# Fitting a nanobody to a charged helix

How can a binder grip a helix that mixes acidic, nonpolar and basic side chains? Burying nonpolar surface helps, but any charge buried with it needs a partner. That is the problem at this site on a nucleotidyltransferase domain-containing protein from Methanoculleus.

Target sequence: MDLLAAGVPLPEWARGIGIYGSYAEGANTAGSDLDLRVLVDEYTPDLEVHAARVGRRAGAVVGTEANLLILTPERLSDLKETDQPFYISLVRSSLTLGGAPIDNA

Starting nanobody: QVQLQESGGGLVQPGGSLRLSCIASGRISDIDAMGWFRQVPGKERTFVSGIWLDDDDMYYVNSVKGRFTISRDRAKNTVYLQMNSLKPEDTAVYYCAAYDDAVKIMYWGQGTQVTVSS

Here is the predicted structure of the unmutated complex.
Amino acid sequence: MDLLAAGVPLPEWARGIGIYGSYAEGANTAGSDLDLRVLVDEYTPDLEVHAARVGRRAGAVVGTEANLLILTPERLSDLKETDQPFYISLVRSSLTLGGAPIDNA
Amino acid sequence: QVQLQESGGGLVQPGGSLRLSCIASGRISDIDAMGWFRQVPGKERTFVSGIWLDDDDMYYVNSVKGRFTISRDRAKNTVYLQMNSLKPEDTAVYYCAAYDDAVKIMYWGQGTQVTVSS
């Protein structure tokens, strides 16, 4: 965690960055992808380009591929209603690497 | 100014394949990344895949990993999306996008329809 947090600083365009899924739960294996989430105030398509670079950096730290999920307060509220198991996974089974946690939605 | 022209969309059965192409023209030397978004009627455009042009770093939304492959031909200023194992939920208008990081501008093509139906 410390090496990953140091290797993946909070982007200036993001409110928070963290991990979820198997890495956050300590259930990861050598073949597990790193699941990242990034909280932003508002989605814009260019954020996908920047998020990809964050994911590549994080993946290099742990030696695996990374998946990056961009979240907004609106998307979190939508997930709470439409996919509650995934929402709970993001809120309860995730680790904040920097900035705000996603329970601020 | 950058202009983008997509091609390669069409109707295909589930499990089938399509290859989309996007040709970039204009001030293309200023473009840092290119990629694909898709849009279903009544919903917002969502990310599919992208490629950073300086090092060919490729990235994908989770739902298409293992099925879609982005690539490019530097000589033709063309980006491709190879779509395999297509599913009905992949049905959408696919838009090519190009990003100029220096001025923070995203350029869009006109879109090409992909329909996956029995």

The structures and effects on binding described here are a prediction model's presumably reasonable guesses, and none has been measured. Numbering is sequential along each chain, without an antibody scheme.

The target offers Pro45, Asp46 and Glu48, then Val49, His50 and Ala52, then Arg53, Arg56 and Arg57, with Glu65, Ala66 and Asn67 alongside. Below, residues belong to the nanobody unless marked as the target's. Each round edits the working design, the best so far, and is compared with it.

## Round 1

Problem: In CDR2, Asp55 and Asp57 both form salt bridges with target Arg53 and Arg56. In CDR3, Tyr99 packs against target Asp46 and Val49 and hydrogen-bonds to target His50. What do D55E, D57Y and Y99G do?

Solution: The variant is predicted to bind far worse, and no reliable pose emerges. Removing an acid and a packing ring together may cost too much.

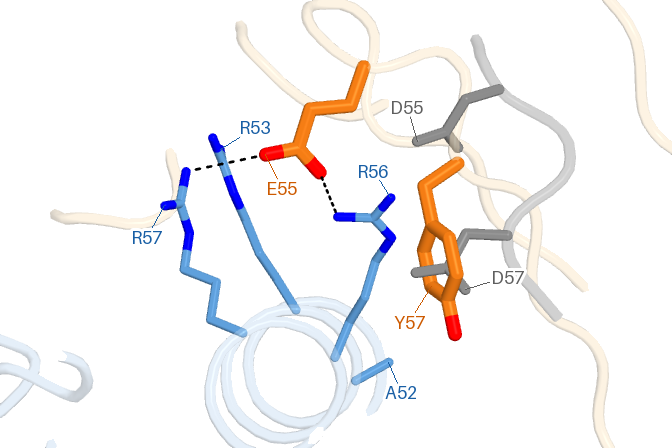
D57Y and D55E near target Ala52, Arg53, Arg56 and Arg57, with old side chains gray, new ones orange and target residues blue. In every panel, a dashed line is a polar contact in that particular model; some don't hold up in repeat predictions, and the text doesn't count them.

## Round 2

Problem: Asp54 pairs with target Arg53, while Ser29 in CDR1 and Met58 in CDR2 make no lasting contact. How do S29F, D54E and M58I fare?

Solution: They are computed to be unfavorable. The charge is preserved, and the uncertain placement leaves the loss unexplained.

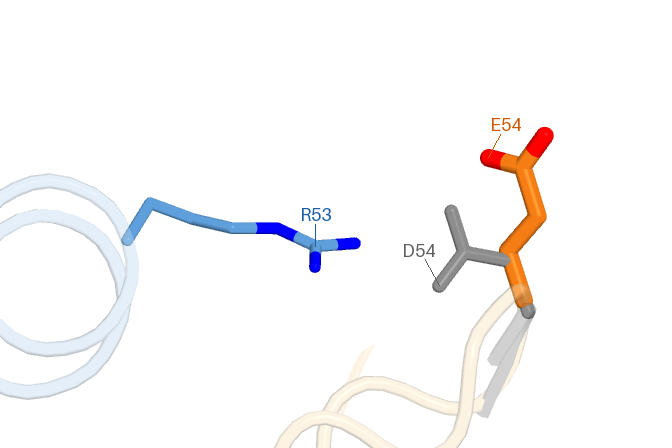
D54E overlaid on the earlier pose, beside target Arg53.

## Round 3

Problem: Asp55 and Asp57 bridge target Arg53 and Arg56, and Asp101 in CDR3 grazes target His50. What follows from D55F, D57Y and D101G?

Solution: The modelled interaction gets much weaker, with no dependable pose. Rings can stack on arginine, but probably cannot replace the lost charge attraction here.

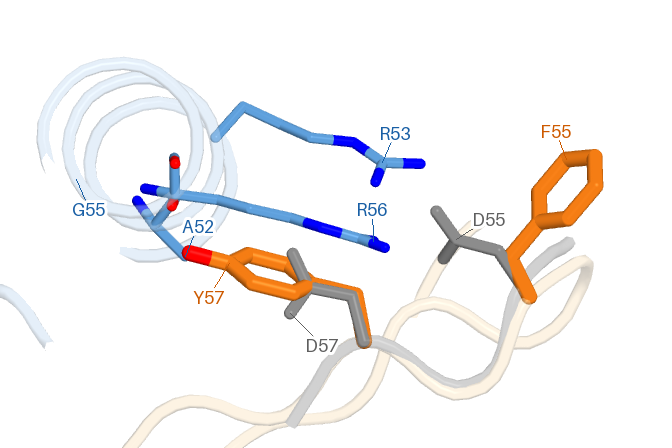
D57Y and D55F overlaid on the earlier pose, near target Ala52, Arg53 and Arg56.

## Round 4

Problem: Ala33 in CDR1 touches target Val49, and Asp54 and Asp55 both pair with target Arg53. What about A33G, D54Q and D55E?

Solution: This set is far inferior by the score and cannot be placed confidently. Losing both a methyl group and a charge may contribute.

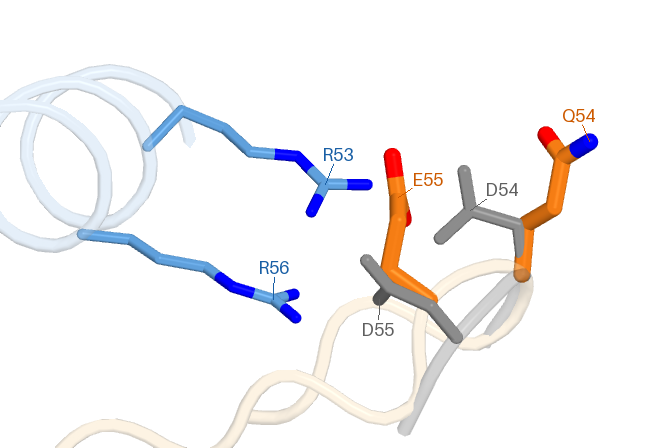
D55E and D54Q overlaid on the earlier pose, near target Arg53 and Arg56.

## Round 5

Problem: Asp55 bridges two target arginines, Tyr99 covers target Asp46 and Val49, and Lys104 in CDR3 brushes target His50. How do D55T, Y99I and K104F compare?

Solution: Predicted binding is much worse, and the pose is unresolved. Threonine lacks the charge and isoleucine the flat ring, so either could be responsible.

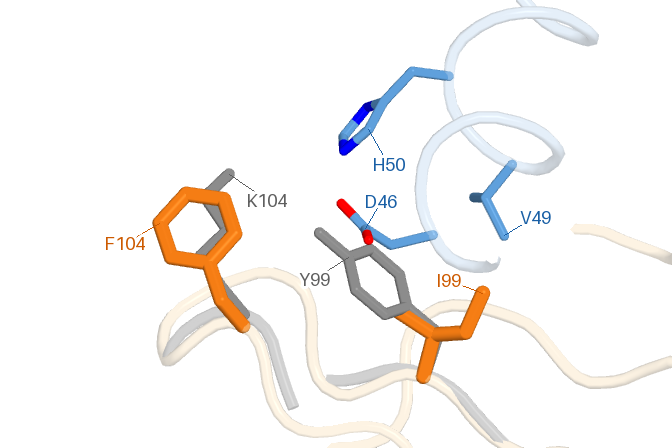
Y99I and K104F overlaid on the earlier pose, near target Asp46, Val49 and His50.

## Round 6

Problem: Tyr59 in CDR2 rests on target Ala52, while Tyr99 and Lys104 reach target His50. What do Y59D, Y99V and K104Y bring?

Solution: The combination is computed to be strongly unfavorable, without a trustworthy pose. The CDR2 aspartates are intact this time, so lost aromatic packing is a suspect. The starting nanobody remains the working design.

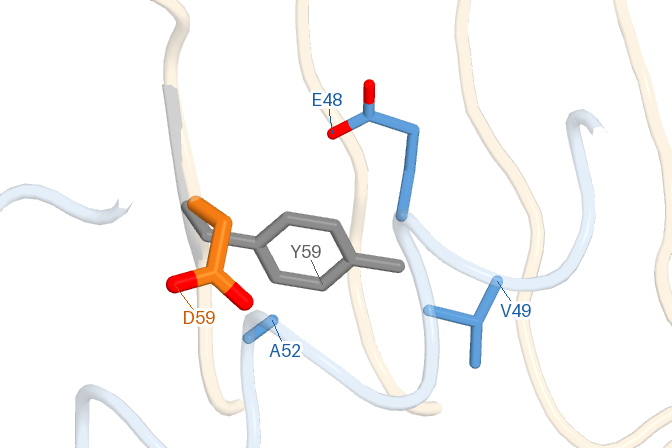
Y59D overlaid on the earlier pose, near target Glu48, Val49 and Ala52.

## Round 7

Problem: Trp52 in CDR2 packs against target Val49 and Arg53 and hydrogen-bonds to that valine's backbone. Asp57 bridges target Arg53 and Arg56, and Tyr99 hydrogen-bonds to target His50. What happens with W52F, D57E and Y99F?

Solution: The variant is predicted to bind better and becomes the working design. Phe52 covers target Val49, Ala52 and Arg53, Phe99 covers target Asp46, Val49 and His50, and Glu57 pairs with target Arg56. Asp101 replaces Asp54 as a partner of target Arg53. Nonpolar fit may outweigh the lost hydrogen bonds, though no edit is tested alone.

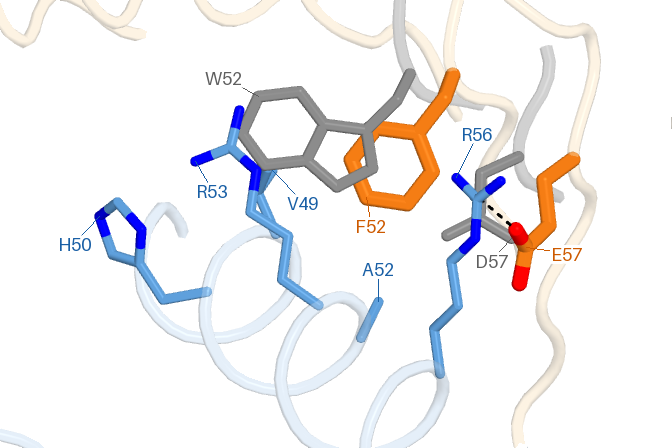
W52F and D57E near target Val49, His50, Ala52, Arg53 and Arg56.

## Round 8

Problem: Phe52 spans target Val49, Ala52 and Arg53, Tyr59 meets target Ala52, and Asp101 pairs with target Arg53. How do F52L, Y59V and D101E fare?

Solution: The modelled interaction gets far weaker. Val59 and Glu101 keep their predecessors' partners, but Leu52 misses target Val49. Poorer coverage of that valine is a plausible cause.

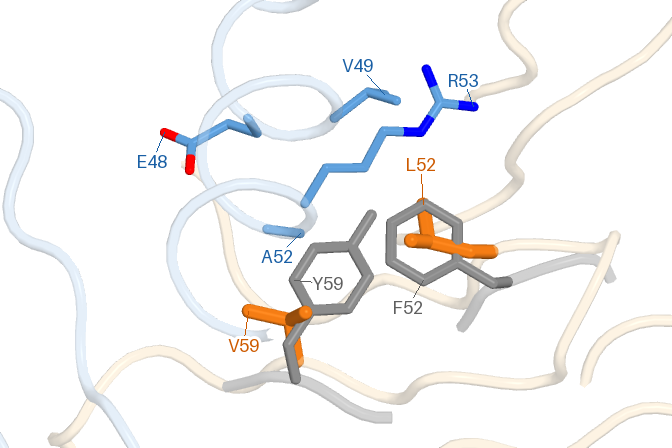
F52L and Y59V near target Glu48, Val49, Ala52 and Arg53.

## Round 9

Problem: Tyr59 touches target Ala52, Asp101 bridges target Arg53, and Met106 in CDR3 lies against target Pro45 and Asp46. What do Y59N, D101N and M106G do?

Solution: The result is inferior by the score. In a shifted pose, Asn59 reaches target Ala52 and Arg53, but Asn101 and Gly106 hold nothing steadily. The lost salt bridge and packing likely outweigh the gains.

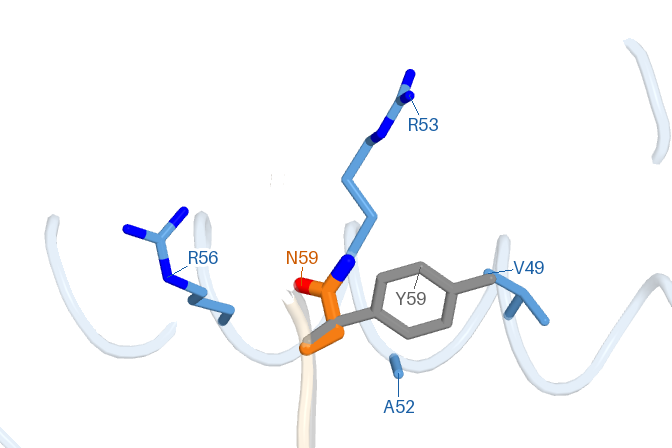
Y59N near target Val49, Ala52, Arg53 and Arg56, with the old binder overlaid on the new pose.

## Round 10

Problem: Glu57 pairs with target Arg56, Phe99 covers target Asp46, Val49 and His50, and Asp101 pairs with target Arg53. What about E57D, F99Y and D101E?

Solution: Predicted binding is about level, so the working design stays. Both salt bridges survive, and Glu101 picks up the contact with target His50 that Tyr99 drops. With two of its edits undone at little apparent cost, round 7 may owe most to W52F, although D101E clouds the comparison.

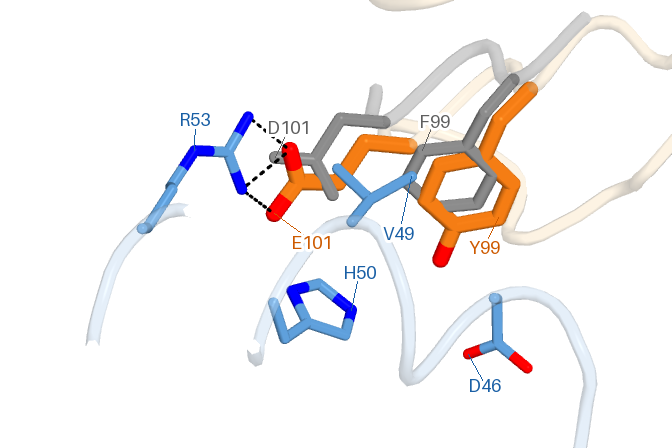
F99Y and D101E near target Asp46, Val49, His50 and Arg53.

## Round 11

Problem: Ala33 touches target Val49, Tyr59 touches target Ala52, and Asp101 bridges target Arg53. What follows from A33V, Y59E and D101E?

Solution: The modelled interaction gets stronger, and all three edits enter the working design. The pose shifts, with Val33 still on target Val49 and framework Phe47 now reaching target Val49 and Ala52. Glu59 lies along target Val49, Ala52 and Arg53 and forms a salt bridge with target Arg56. Glu101 hydrogen-bonds to target His50 but sits near the like charge of target Asp46. Glutamate's mix of packing carbons and a charged tip may suit position 59, though the credit is shared.

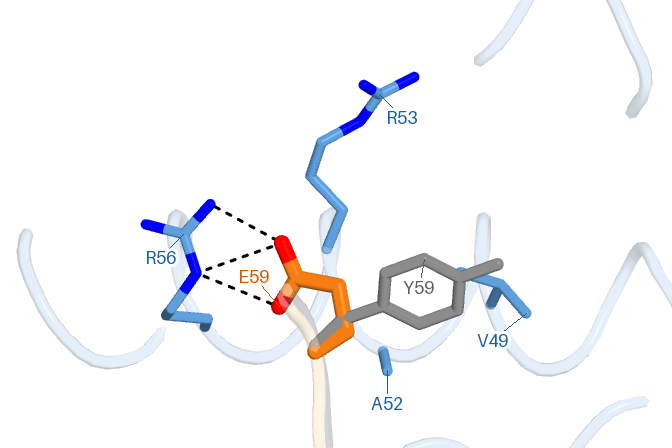
Y59E near target Val49, Ala52, Arg53 and Arg56, with the old binder overlaid on the new pose.

## Round 12

Problem: Ile28 in CDR1 and Asp100 and Ala102 in CDR3 have no lasting target contact. How do I28T, D100E and A102S compare?

Solution: They are computed to be roughly neutral and are not kept. The new side chains also stay off the interface, which probably explains why.

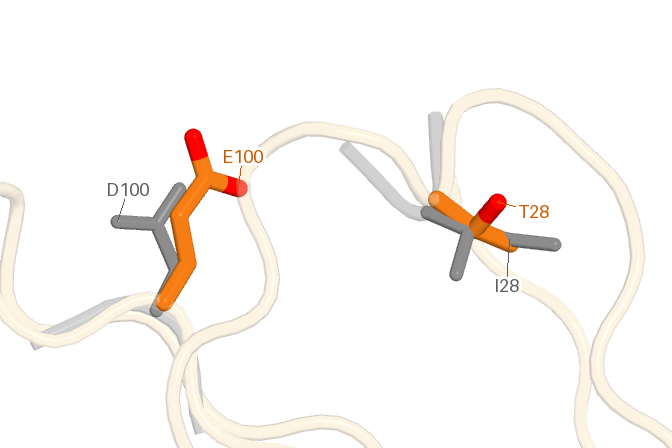
I28T and D100E, with no target residue close enough to draw.

## Round 13

Problem: Ile51 in CDR2 grazes target Val49, Glu59 bridges target Arg56, and Glu101 hydrogen-bonds to target His50. What do I51F, E59Q and E101Y do?

Solution: The variant is predicted to bind far worse. Phe51 adds little, Tyr101 loses the hydrogen bond, and Val33 leaves target Val49. Gln59 keeps much of the packing and bonds to the backbone of target Arg53, but forms no salt bridge, suggesting that shape without charge is insufficient.

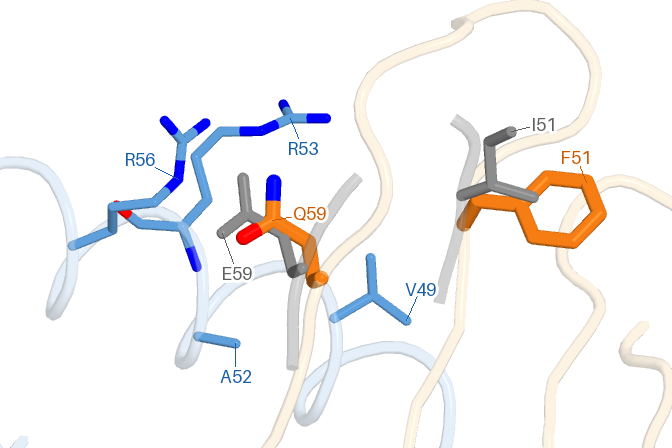
E59Q and I51F near target Val49, Ala52, Arg53 and Arg56.

## Round 14

Problem: Asp55 has had no stable partner since the pose shifted, and Ile28 and Ala102 have none either. What happens with I28T, D55Q and A102S?

Solution: The modelled interaction barely changes, and the working design stands. None of the new residues engages the target. Asp55 seems dispensable in this pose, whatever it contributed at the start.

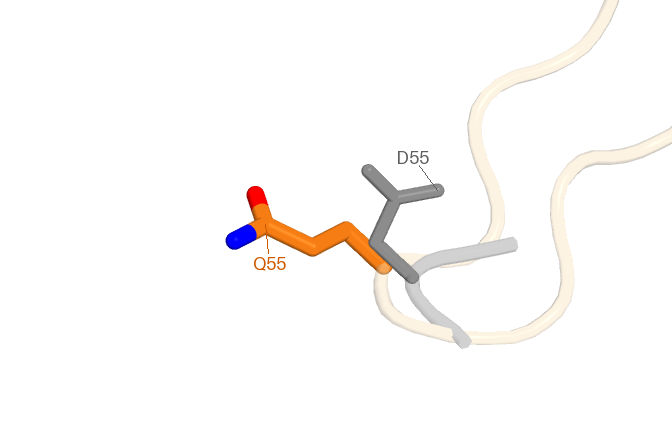
D55Q, with no target residue close enough to draw.

## Round 15

Problem: Gly50 in CDR2 skims target Val49, Phe52 covers target Val49, His50 and Arg53, and Glu57 now bridges target Arg53, Arg56 and Arg57. How do G50L, F52D and E57Y fare?

Solution: They are computed to be highly unfavorable. The pose moves, and Leu50 meets target Val49 and Ala52 while Phe47 loses both. Asp52 hardly reaches target Arg53, and Tyr57 merely leans on target Arg56. Crowding, lost packing and lost charge may all contribute.

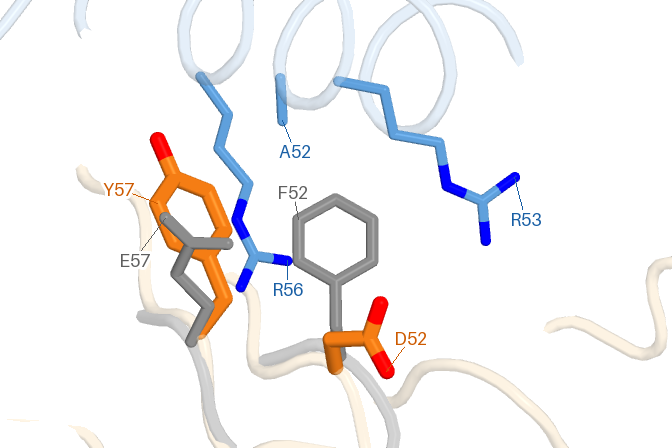
E57Y and F52D near target Ala52, Arg53 and Arg56, with the old binder overlaid on the new pose.

## Round 16

Problem: Ile51 grazes target Val49, Phe52 packs against it, and Phe99 now sits on target Pro45 and Asp46. What about I51V, F52N and F99V?

Solution: By the score the variant is far inferior, and its placement is unreliable. Removing both rings probably strips away too much packing surface.

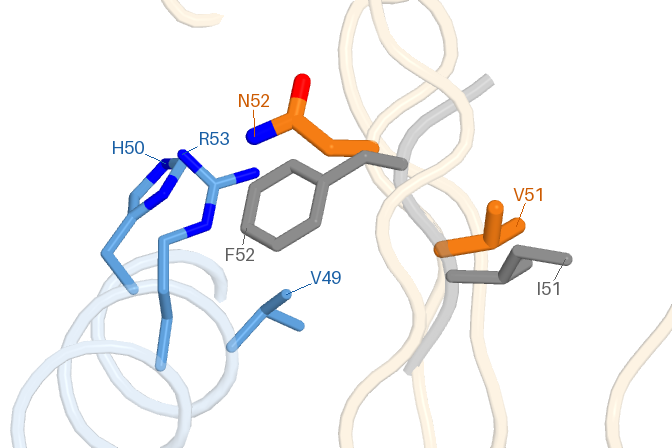
F52N and I51V near target Val49, His50 and Arg53.

## Round 17

Problem: Phe52 and Glu59 share target Val49 and Arg53, Glu59 bridges target Arg56, and Phe99 covers target Pro45 and Asp46. What comes of restoring starting residues with F52W, E59Y and F99Y?

Solution: Predicted binding gets much worse. The pose shifts, and although Tyr99 regains its hydrogen bond to target His50, Trp52 loses that histidine and Tyr59 touches only target Ala52. Phe47 also leaves target Val49 and Ala52. The larger rings may prevent the closer fit.

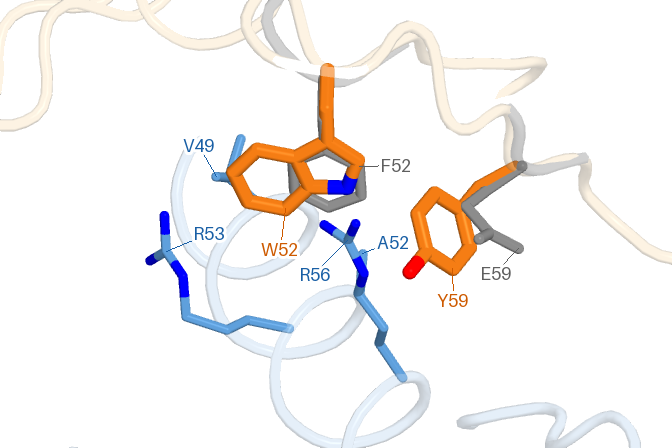
E59Y and F52W near target Val49, Ala52, Arg53 and Arg56, with the old binder overlaid on the new pose.

## Round 18

Problem: Gly50 skims target Val49, Glu59 runs from there to target Arg56, and Phe99 covers target Pro45 and Asp46. What do G50R, E59S and F99W do?

Solution: The modelled interaction gets much weaker, and the nanobody adopts a different pose. Arg50 pairs with target Glu48 and Trp99 covers target Asp46, Val49 and His50, but Ser59 has no steady contact. The new salt bridge apparently cannot repay the disrupted fit.

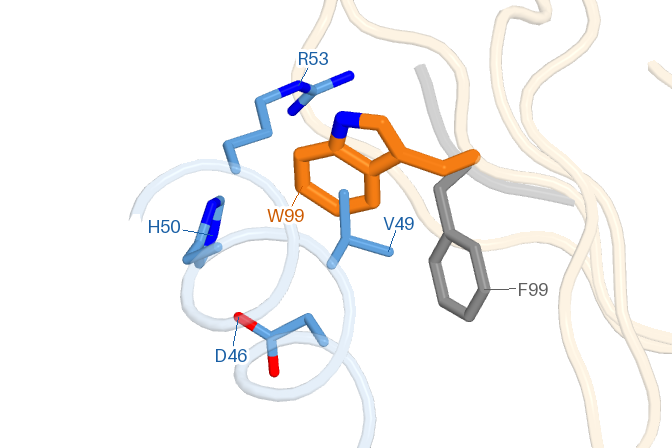
F99W near target Asp46, Val49, His50 and Arg53, with the old binder overlaid on the new pose.

## What this target wants

The best design comes from round 11 and carries A33V, W52F, D57E, Y59E, Y99F and D101E. Its interface is modelled with confidence, and it is predicted to bind far better than the starting nanobody.

Final sequence: QVQLQESGGGLVQPGGSLRLSCIASGRISDIDVMGWFRQVPGKERTFVSGIFLDDDEMEYVNSVKGRFTISRDRAKNTVYLQMNSLKPEDTAVYYCAAFDEAVKIMYWGQGTQVTVSS

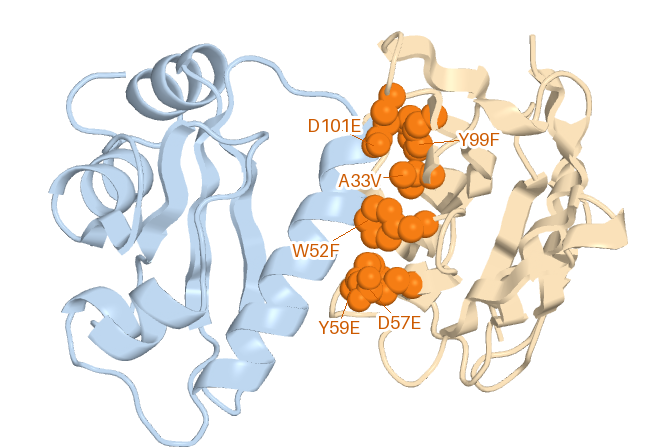
The final complex, with the target pale blue, the binder pale orange and side chains that differ from the start as orange spheres.

The predictions favor nonpolar cover for target Val49, supplied by Val33, Phe47 and Phe52. Target Pro45 is enclosed by Phe99, Met106 and framework Phe37 and Trp108. Acids suit the target's arginines: Glu57 reaches all three, and Glu59 combines packing with a salt bridge to target Arg56. At the edges, Glu101 hydrogen-bonds to target His50, and framework Asn62 to target Asn67 and the backbone of target Ala66.

Because edits come in groups, the cautions are inferences. The predictions disfavor variants that remove the ring at 52 or 99, put tyrosine at 57, fill the space at Gly50, or neutralize Glu59. They favor compact aromatic rings over the nonpolar patch, with acids long enough to reach the arginines beside it.